# Fitting an antibody Fv to the helices of an ATP-binding protein

The target was an ATP-binding protein from the Chlorobium/Pelodictyon group, or possibly one domain of it: MGECVITVRGSVDAYEALREEVRLFAAEEGYGRDFCGQLQLSLKELFVNAVRHGNRGMEHLRITFRFQASLEANGPVLRVSVTDCGSGFALADLADPTSPQFLLRSSGRGMYIISSIAEIVGVERHGPGCTLRLRYAPY

The starting binder was an antibody Fv: VH: QVQLQETGGGLVQPGASMKLSCKASGFRIRRSIIYWVRQRPGQGLEWVAWIIPSNGLTDYNDKVKGRATITRDTSSNTAYLQMSSLTSEDTAVYYCARRNFGLQYWGQGTTVTVSS VL: DIVLTQTPLTLPVSPGQRATISCRASQSLDDLFYDDLQWYQQKPGQPPKLLVYWATNLNSGVPARFSGSGSGTDFTLTIHPVEPEDFATYFCQQHMGFKATFGGGTKLEIK

Predicted complex (target, then binder):
Amino acid sequence: MGECVITVRGSVDAYEALREEVRLFAAEEGYGRDFCGQLQLSLKELFVNAVRHGNRGMEHLRITFRFQASLEANGPVLRVSVTDCGSGFALADLADPTSPQFLLRSSGRGMYIISSIAEIVGVERHGPGCTLRLRYAPY
Amino acid sequence: QVQLQETGGGLVQPGASMKLSCKASGFRIRRSIIYWVRQRPGQGLEWVAWIIPSNGLTDYNDKVKGRATITRDTSSNTAYLQMSSLTSEDTAVYYCARRNFGLQYWGQGTTVTVSS
Amino acid sequence: DIVLTQTPLTLPVSPGQRATISCRASQSLDDLFYDDLQWYQQKPGQPPKLLVYWATNLNSGVPARFSGSGSGTDFTLTIHPVEPEDFATYFCQQHMGFKATFGGGTKLEIK
Repeated sequence: MGECVITVRGSVDAYEALREEVRLFAAEEGYGRDFCGQLQLSLKELFVNAVRHGNRGMEHLRITFRFQASLEANGPVLRVSVTDCGSGFALADLADPTSPQFLLRSSGRGMYIISSIAEIVGVERHGPGCTLRLRYAPY
Repeated sequence: QVQLQETGGGLVQPGASMKLSCKASGFRIRRSIIYWVRQRPGQGLEWVAWIIPSNGLTDYNDKVKGRATITRDTSSNTAYLQMSSLTSEDTAVYYCARRNFGLQYWGQGTTVTVSS
Repeated sequence: DIVLTQTPLTLPVSPGQRATISCRASQSLDDLFYDDLQWYQQKPGQPPKLLVYWATNLNSGVPARFSGSGSGTDFTLTIHPVEPEDFATYFCQQHMGFKATFGGGTKLEIK
């Protein structure tokens, strides 16, 4: 039942550091190898989405990832939130974060990959930034 | 362990239809992206279709668009490829594969032969 | 569609030597922090086996004698030293817009 909060800039070095921190977190939680691969694939797409669309490519702006592991009635759950600092495209203005309109607005590729791995729970705005919330079922 | 198994191949007549199955084990197809890839005798690899089983989104190679349908049944953990109006150009080994960073897991393939 | 052109078509080498296979894409495969270019090995009667993903990352269980390099539109698979079990056909592949395309293949043959 661990938690990990990571704040990075939108650079290659920052992405590599993020990958390693998440690998260590997932290892500590005991997630299987196949799920860890899926998590890393979605992590890459979440990072690209936050940099390219949320922060509009401004690499100095920060992105905060929060990982919260829990054990629930149906088994392990991993809740992830990704918070950007920009007012890129307004995910929070869409009525249904699982709709094709939502999935297609982010470039059509990354959000499809993310939605194939995790449940998109919601999107909310705070000030200039936006938070995307996800739920995984680790295995 | 992650495994994929194709079934449904065999000899078919030109103009007929076929339906191939891709049974998954070791993971839930609802949390995956499934590709169909075929290989004609002595030739390279050709993408046929993909599906995201969680929401049913699909796409097809232009060569099969209009006569191919990819579907899934998440309760049986199985994806399907149906094709109609088969010709000798459709004679191939058909693979299903699961996408991660690349197409990491492949089935053993099922052979479809369209007699001329 | 993105066209992948592999060279050479056939590559004769002796065990112990270096094999170099090229893949050229009709447009850039760069997707911020990685290039979407994969390499597969295929032996007769078997499905393809993923060797390299995102141009340079070895898939789990792949021997260190395999390496991928390149970026943008030009990519290389290198095998050094070539072992007897490496004689097979090699394919490059991309799926940037989910539509996958494959190179035509390179058959690695014993010299």

The site was largely helical. The heavy chain met target Asp34 to Leu41 and Tyr112 to Ala118, while light CDR-L1 covered a hydrophobic patch around target Val12, Phe47 and Val48. Binder residues are labelled heavy or light, and numbering runs sequentially along each chain.

Nothing was assayed; all structures and effects on binding were computed. Each step applied script-chosen replacements to the template, the best design up to that point.

## The heavy-chain loops and the helices beneath them

Step 1 introduced heavy p.Arg98Lys, and the complex was predicted to form more readily. At this position at the base of CDR-H3, lysine kept arginine's salt bridge to target Asp34 and added a hydrogen bond to target Gln38, perhaps because its smaller charged tip fitted between them. Heavy Phe27 and Asn100 gained packing against target Tyr139 and Gly37, respectively, although light Asp31 lost its salt bridge to target Arg52. The variant became the template.

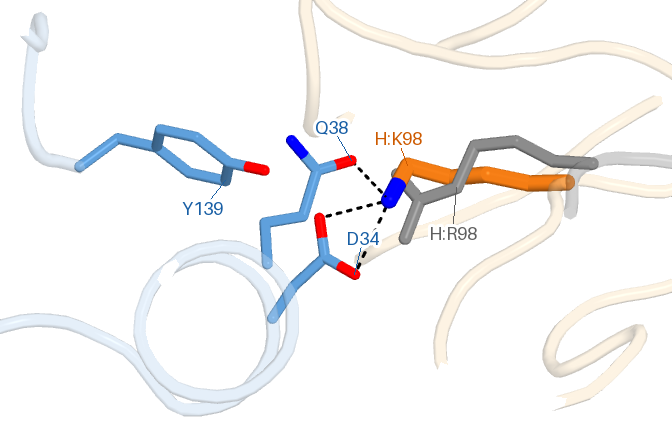
Heavy p.Arg98Lys is shown with the old side chain gray, the new one orange, and target Asp34, Gln38 and Tyr139 blue. In every panel, a dashed line is a polar contact in that particular model; the text counts only contacts that most of the models share.

In step 2, heavy p.Asn55Val and p.Asn100Thr appeared to compromise predicted binding severely. Heavy Asn55 had only grazed target Leu103 and Ser115, whereas heavy Asn100 had rested against target Gly37. A branched threonine may fit poorly so near a helix backbone, but the variant could not be placed reliably, and neither replacement could be singled out.

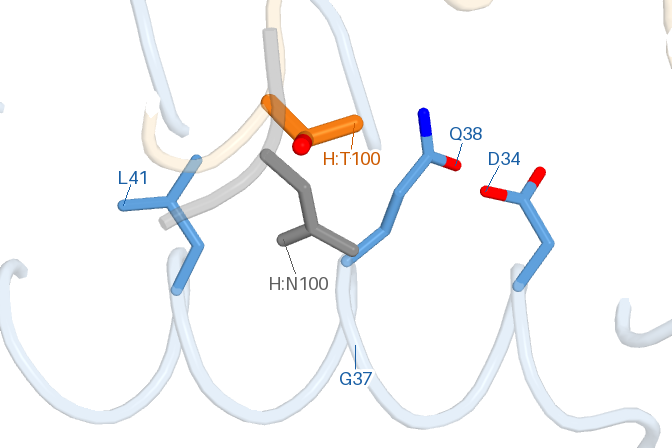
Heavy p.Asn100Thr is shown with target Asp34, Gly37, Gln38 and Leu41.

For step 3, heavy p.Phe27Gly, p.Ser32Gly, p.Ile52Gln and p.Tyr105Phe, the call was that predicted binding went sharply down. In the template, heavy Phe27 met target Tyr139, heavy Ser32 bonded backbone to backbone with target Ser116, heavy Ile52 lay against target Tyr112 and Ser116, and heavy Tyr105 brushed target Asp34. No dependable arrangement emerged, plausibly because hydrophobic surface was lost and the glycines loosened CDR-H1.

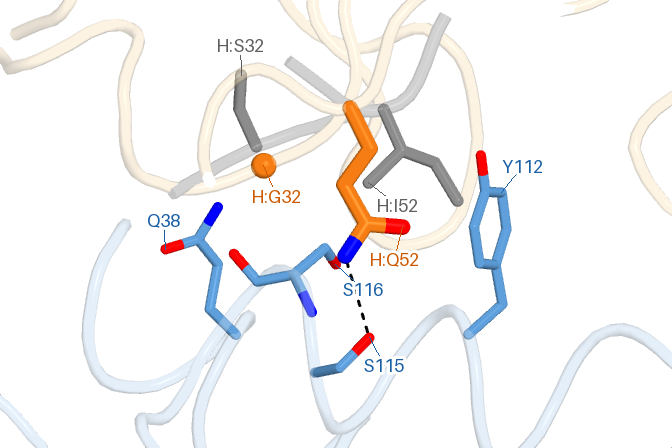
Heavy p.Ile52Gln and p.Ser32Gly are shown with target Gln38, Tyr112, Ser115 and Ser116.

Upon heavy p.Arg31Tyr and light p.Leu32Val in step 4, the modelled complex formed about as readily, and the template was retained. Heavy Arg31 had hydrogen-bonded to target Gln38, Ser115 and Ala118 and leaned on Ile117; tyrosine lay against target Ala137 instead. A new bond from heavy Ser54 to the backbone of target Ser115 may have compensated. Light Val32 preserved leucine's contacts with target Val48 and Arg52.

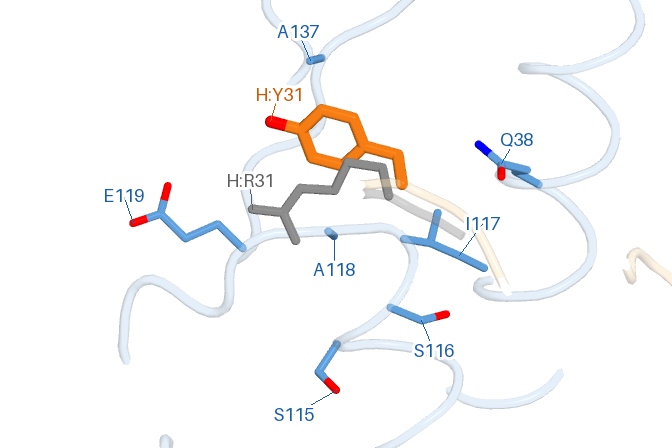
Heavy p.Arg31Tyr is shown with target Gln38, Ser115 to Glu119, and Ala137.

In step 5, heavy p.Arg31Lys, p.Ser54Asn, p.Asn100Thr and p.Phe101Asn appeared to weaken computed binding greatly. Heavy Ser54 had been marginal, but heavy Arg31 and Asn100 were engaged, and heavy Phe101 had covered target Gly37, Gln40 and Leu41. A small polar asparagine would probably cover that surface poorly, though the variant's placement was too uncertain to tell.

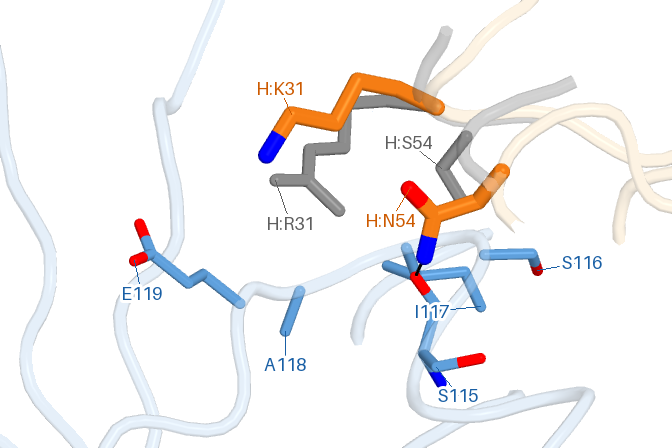
Heavy p.Arg31Lys and p.Ser54Asn are shown with target Ser115 to Glu119.

Step 6 combined heavy p.Arg30Ser, p.Leu57Arg, p.Lys98Arg and p.Phe101Asn, and predicted binding was far down. Heavy Arg30 had scarcely reached target Ser116. The other replacements put a charge where heavy Leu57 had met target Tyr112, reversed step 1 and again removed the ring over target Leu41. Without a credible model of the complex, their shares of the loss remained unknown.

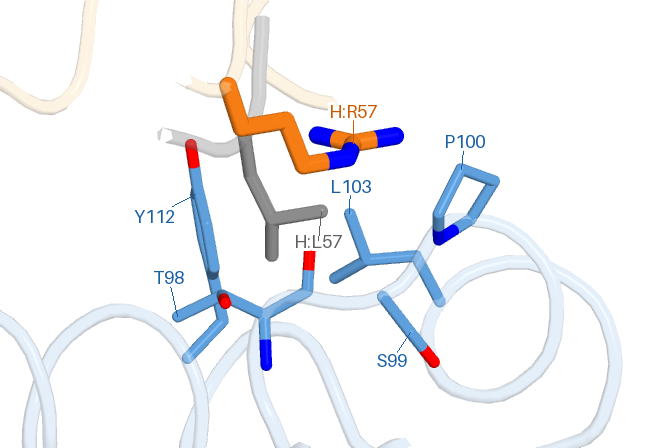
Heavy p.Leu57Arg is shown with target Pro100, Leu103 and Tyr112.

## The light-chain loops and the heavy-chain rim

Upon heavy p.Gly26Asp and light p.Phe98Trp in step 7, the complex was predicted to form far less readily. Heavy Gly26 had skirted target Tyr139, while light Phe98 in CDR-L3 had nestled against target Arg109, Tyr112 and Ile113. The variant found no convincing position. Tryptophan may have been too bulky, or CDR-H1 may have needed glycine's backbone freedom.

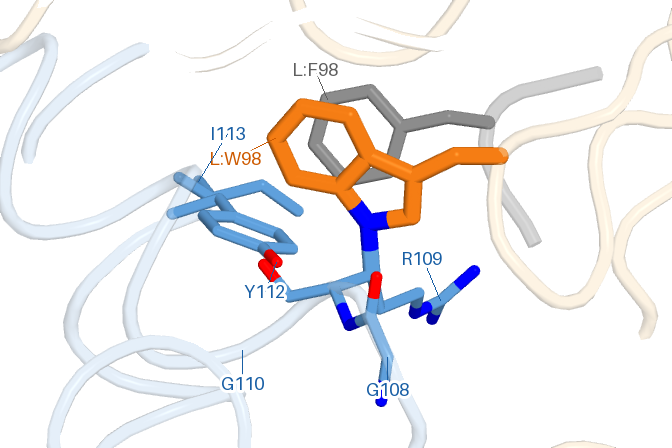
Light p.Phe98Trp is shown with target Arg109, Tyr112 and Ile113.

In step 8, heavy p.Arg31Gln and light p.Leu32Phe appeared to boost predicted binding. Heavy Gln31 kept the backbone bond to target Gln38 but exchanged arginine's other contacts for a bond to the backbone of target Ala137. Light Phe32 reached target Val51 as well as Val48 and Arg52, suggesting that the ring covered this patch more fully. Heavy Ser54 also bonded to target Ser115, and light Phe33 met target Tyr15. Both replacements entered the template, with the credit undivided.

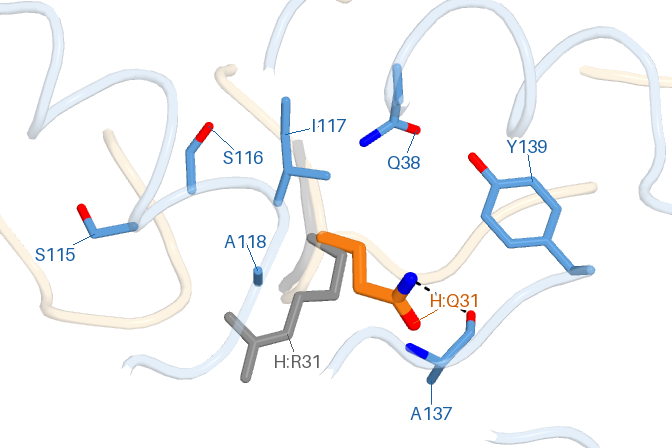
Heavy p.Arg31Gln is shown with target Gln38, Ser115, Ala118 and Ala137.

For step 9, light p.Tyr34Trp, the computed call was that binding went down. In the template, this tyrosine lay against target Tyr15 and hydrogen-bonded to target Glu16 and Arg19. Tryptophan touched target Tyr15, Lys44 and Val48 but lost those bonds, and light Phe33 parted from target Tyr15. The added packing, even with a new bond from light Tyr53 to target Arg19, apparently did not repay these losses.

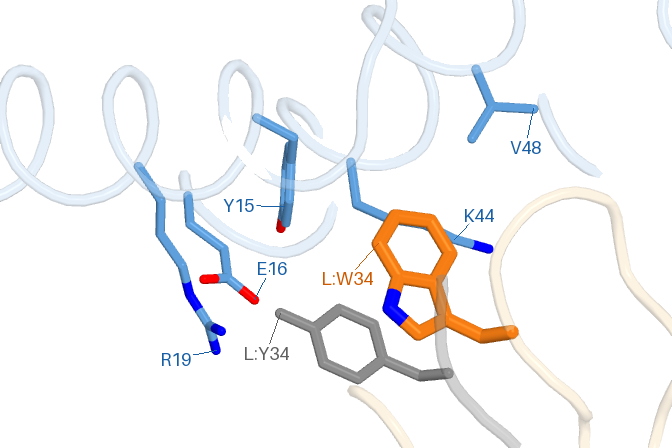
Light p.Tyr34Trp is shown with target Tyr15, Glu16, Arg19, Lys44 and Val48.

Upon heavy p.Gln104Glu and light p.Met96Leu in step 10, the modelled complex formed about as readily, so neither was kept. Heavy Gln104 had made no lasting contact, and glutamate brought a like charge near target Asp34. New hydrogen bonds, from heavy Gln31 to target Gln38 and heavy Asn100 to target Asp34, may have offset the repulsion. Light Leu96 gave up only methionine's faint touch on target Gly108.

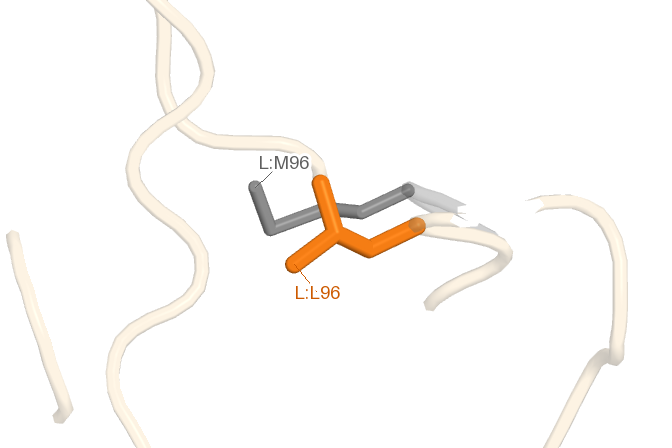
Light p.Met96Leu is shown with no target residue near enough to draw.

## The surface shared by both chains

In step 11, heavy p.Gln31Arg, p.Ile52Leu and p.Phe101Leu with light p.Phe33Val appeared to strengthen predicted binding. Heavy Arg31 recovered its contacts with target Ser115, Ile117 and Ala118. Heavy Leu52 kept target Tyr112 but left Ser116, and heavy Leu101 kept target Leu41 while trading Gln40 for Gly37. Light Val33 retained target Val12, Tyr15 and Phe47, exchanging Ser11 and Val48 for Lys44.

Heavy Asn100 gained hydrogen bonds to the side chain and backbone of target Asp34 and the backbone of target Gln38, possibly because its smaller neighbour let CDR-H3 settle closer. Although heavy Ser54 and light Tyr34 lost contacts, the whole set passed into the template.

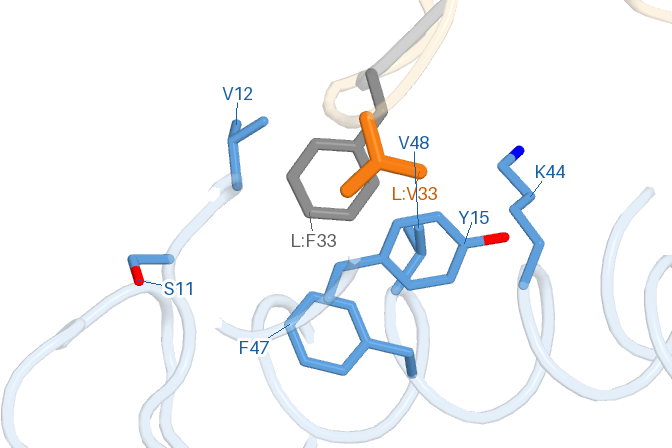
Light p.Phe33Val is shown with target Val12, Tyr15, Lys44 and Phe47.

For step 12, heavy p.Ser32His and p.Asn100Tyr with light p.Ser60Lys and p.Phe98Val, predicted binding was steeply down. No trustworthy structure resulted, so the causes were conjectural. Larger rings could have crowded the bonds of heavy Ser32 and Asn100, lysine could have repelled target Arg33 where light Ser60 had hydrogen-bonded, and valine offered less surface to target Arg109, Tyr112 and Ile113.

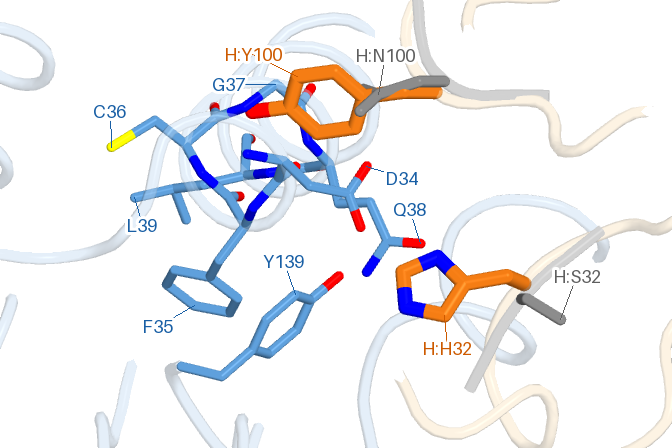
Heavy p.Asn100Tyr and p.Ser32His are laid onto the template's pose, with target Asp34 to Leu39 and Tyr139.

Upon heavy p.Leu52His and light p.Val33Tyr in step 13, the complex was predicted to form much less readily. Heavy His52 kept target Tyr112, added packing with Ser115 and Ser116, and hydrogen-bonded to target Tyr112 and Ser115. Light Tyr33 traded target Lys44 for Val48. Meanwhile heavy Arg31, heavy Ile33 and light Phe32 lost hold of target Ser115, Ile113 and Phe47, respectively. The new contacts may have displaced more valuable ones.

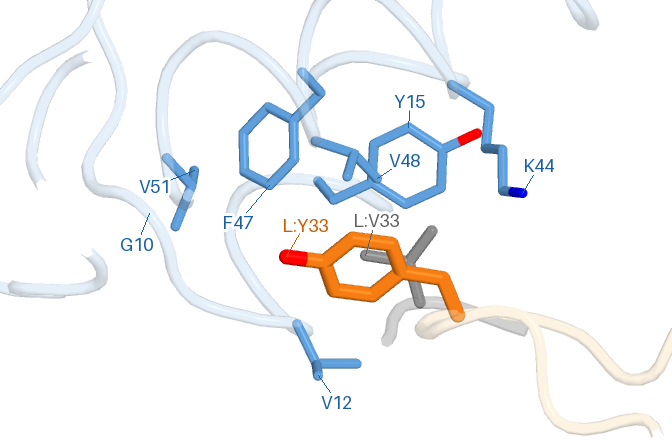
Light p.Val33Tyr is shown with target Val12, Tyr15, Phe47, Val48 and Val51.

In step 14, heavy p.Asn100Ile and light p.Val33Tyr appeared to compromise modelled binding greatly. Heavy Ile100 lay against target Asp34, Gly37 and Gln38 without asparagine's hydrogen bonds. Heavy Lys98 lost its salt bridge to target Asp34, although heavy Tyr105 gained a bond there, and light Tyr33 again left target Lys44. The disrupted polar network was a likely cause, but the tyrosine, never tested alone, may have contributed.

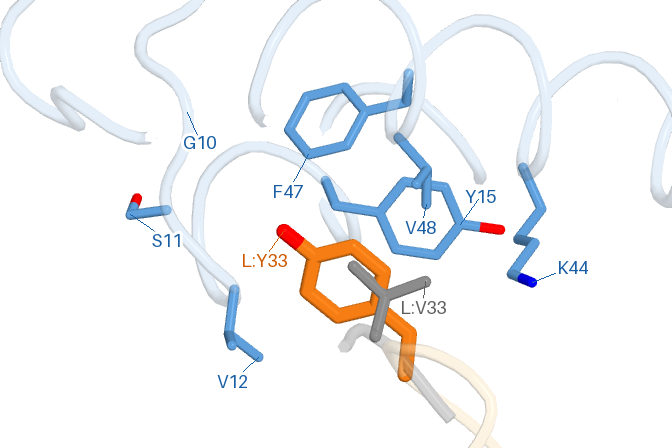
Light p.Val33Tyr is shown with target Val12, Tyr15, Lys44 and Phe47.

For step 15, light p.Gly97Ser, the call was that predicted binding stayed essentially flat. Glycine and serine alike only brushed target Arg109, suggesting room for a small side chain but little to gain. The template stood.

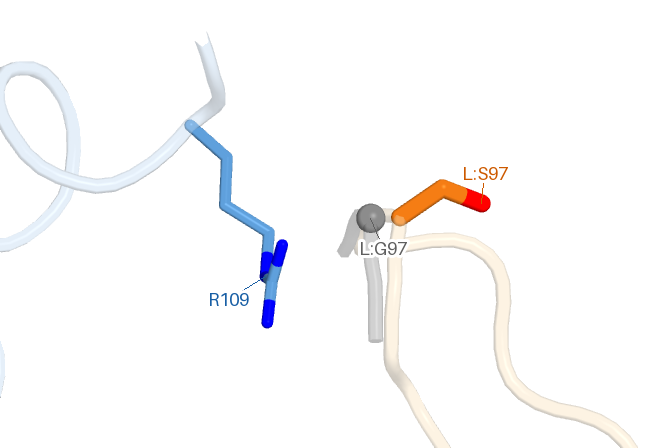
Light p.Gly97Ser is shown with target Arg109.

## The whole interface

The best design came from step 11 and was predicted to bind far better than the start. It carried heavy p.Ile52Leu, p.Arg98Lys and p.Phe101Leu with light p.Leu32Phe and p.Phe33Val: VH: QVQLQETGGGLVQPGASMKLSCKASGFRIRRSIIYWVRQRPGQGLEWVAWILPSNGLTDYNDKVKGRATITRDTSSNTAYLQMSSLTSEDTAVYYCAKRNLGLQYWGQGTTVTVSS VL: DIVLTQTPLTLPVSPGQRATISCRASQSLDDFVYDDLQWYQQKPGQPPKLLVYWATNLNSGVPARFSGSGSGTDFTLTIHPVEPEDFATYFCQQHMGFKATFGGGTKLEIK

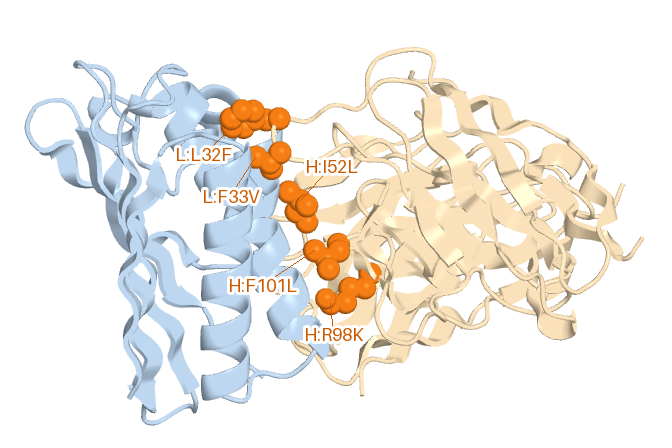
The final complex is shown with the target pale blue, the binder pale orange and side chains that differ from the start as orange spheres.

The predictions favored a polar anchor at target Asp34 and Gln38: lysine at heavy 98, the only improvement isolated by a single replacement, and a hydrogen-bonding asparagine at heavy 100. Around it they favored hydrophobic side chains, with heavy 101 over target Leu41, and aliphatic heavy 33, 52 and 57 plus light Phe98 around target Tyr112 and Ile113. On the patch around target Phe47, the preferred combination was an aromatic light 32, a compact light 33 and a hydrogen-bonding tyrosine at light 34. Heavy 31 appeared more tolerant.

The predictions disfavored tryptophan at light 34. Less certainly, because these replacements came in groups, they also disfavored replacing heavy Ser32, heavy Asn100 or light Phe98, placing polar residues at heavy 52, 57 or 101, and using tyrosine at light 33.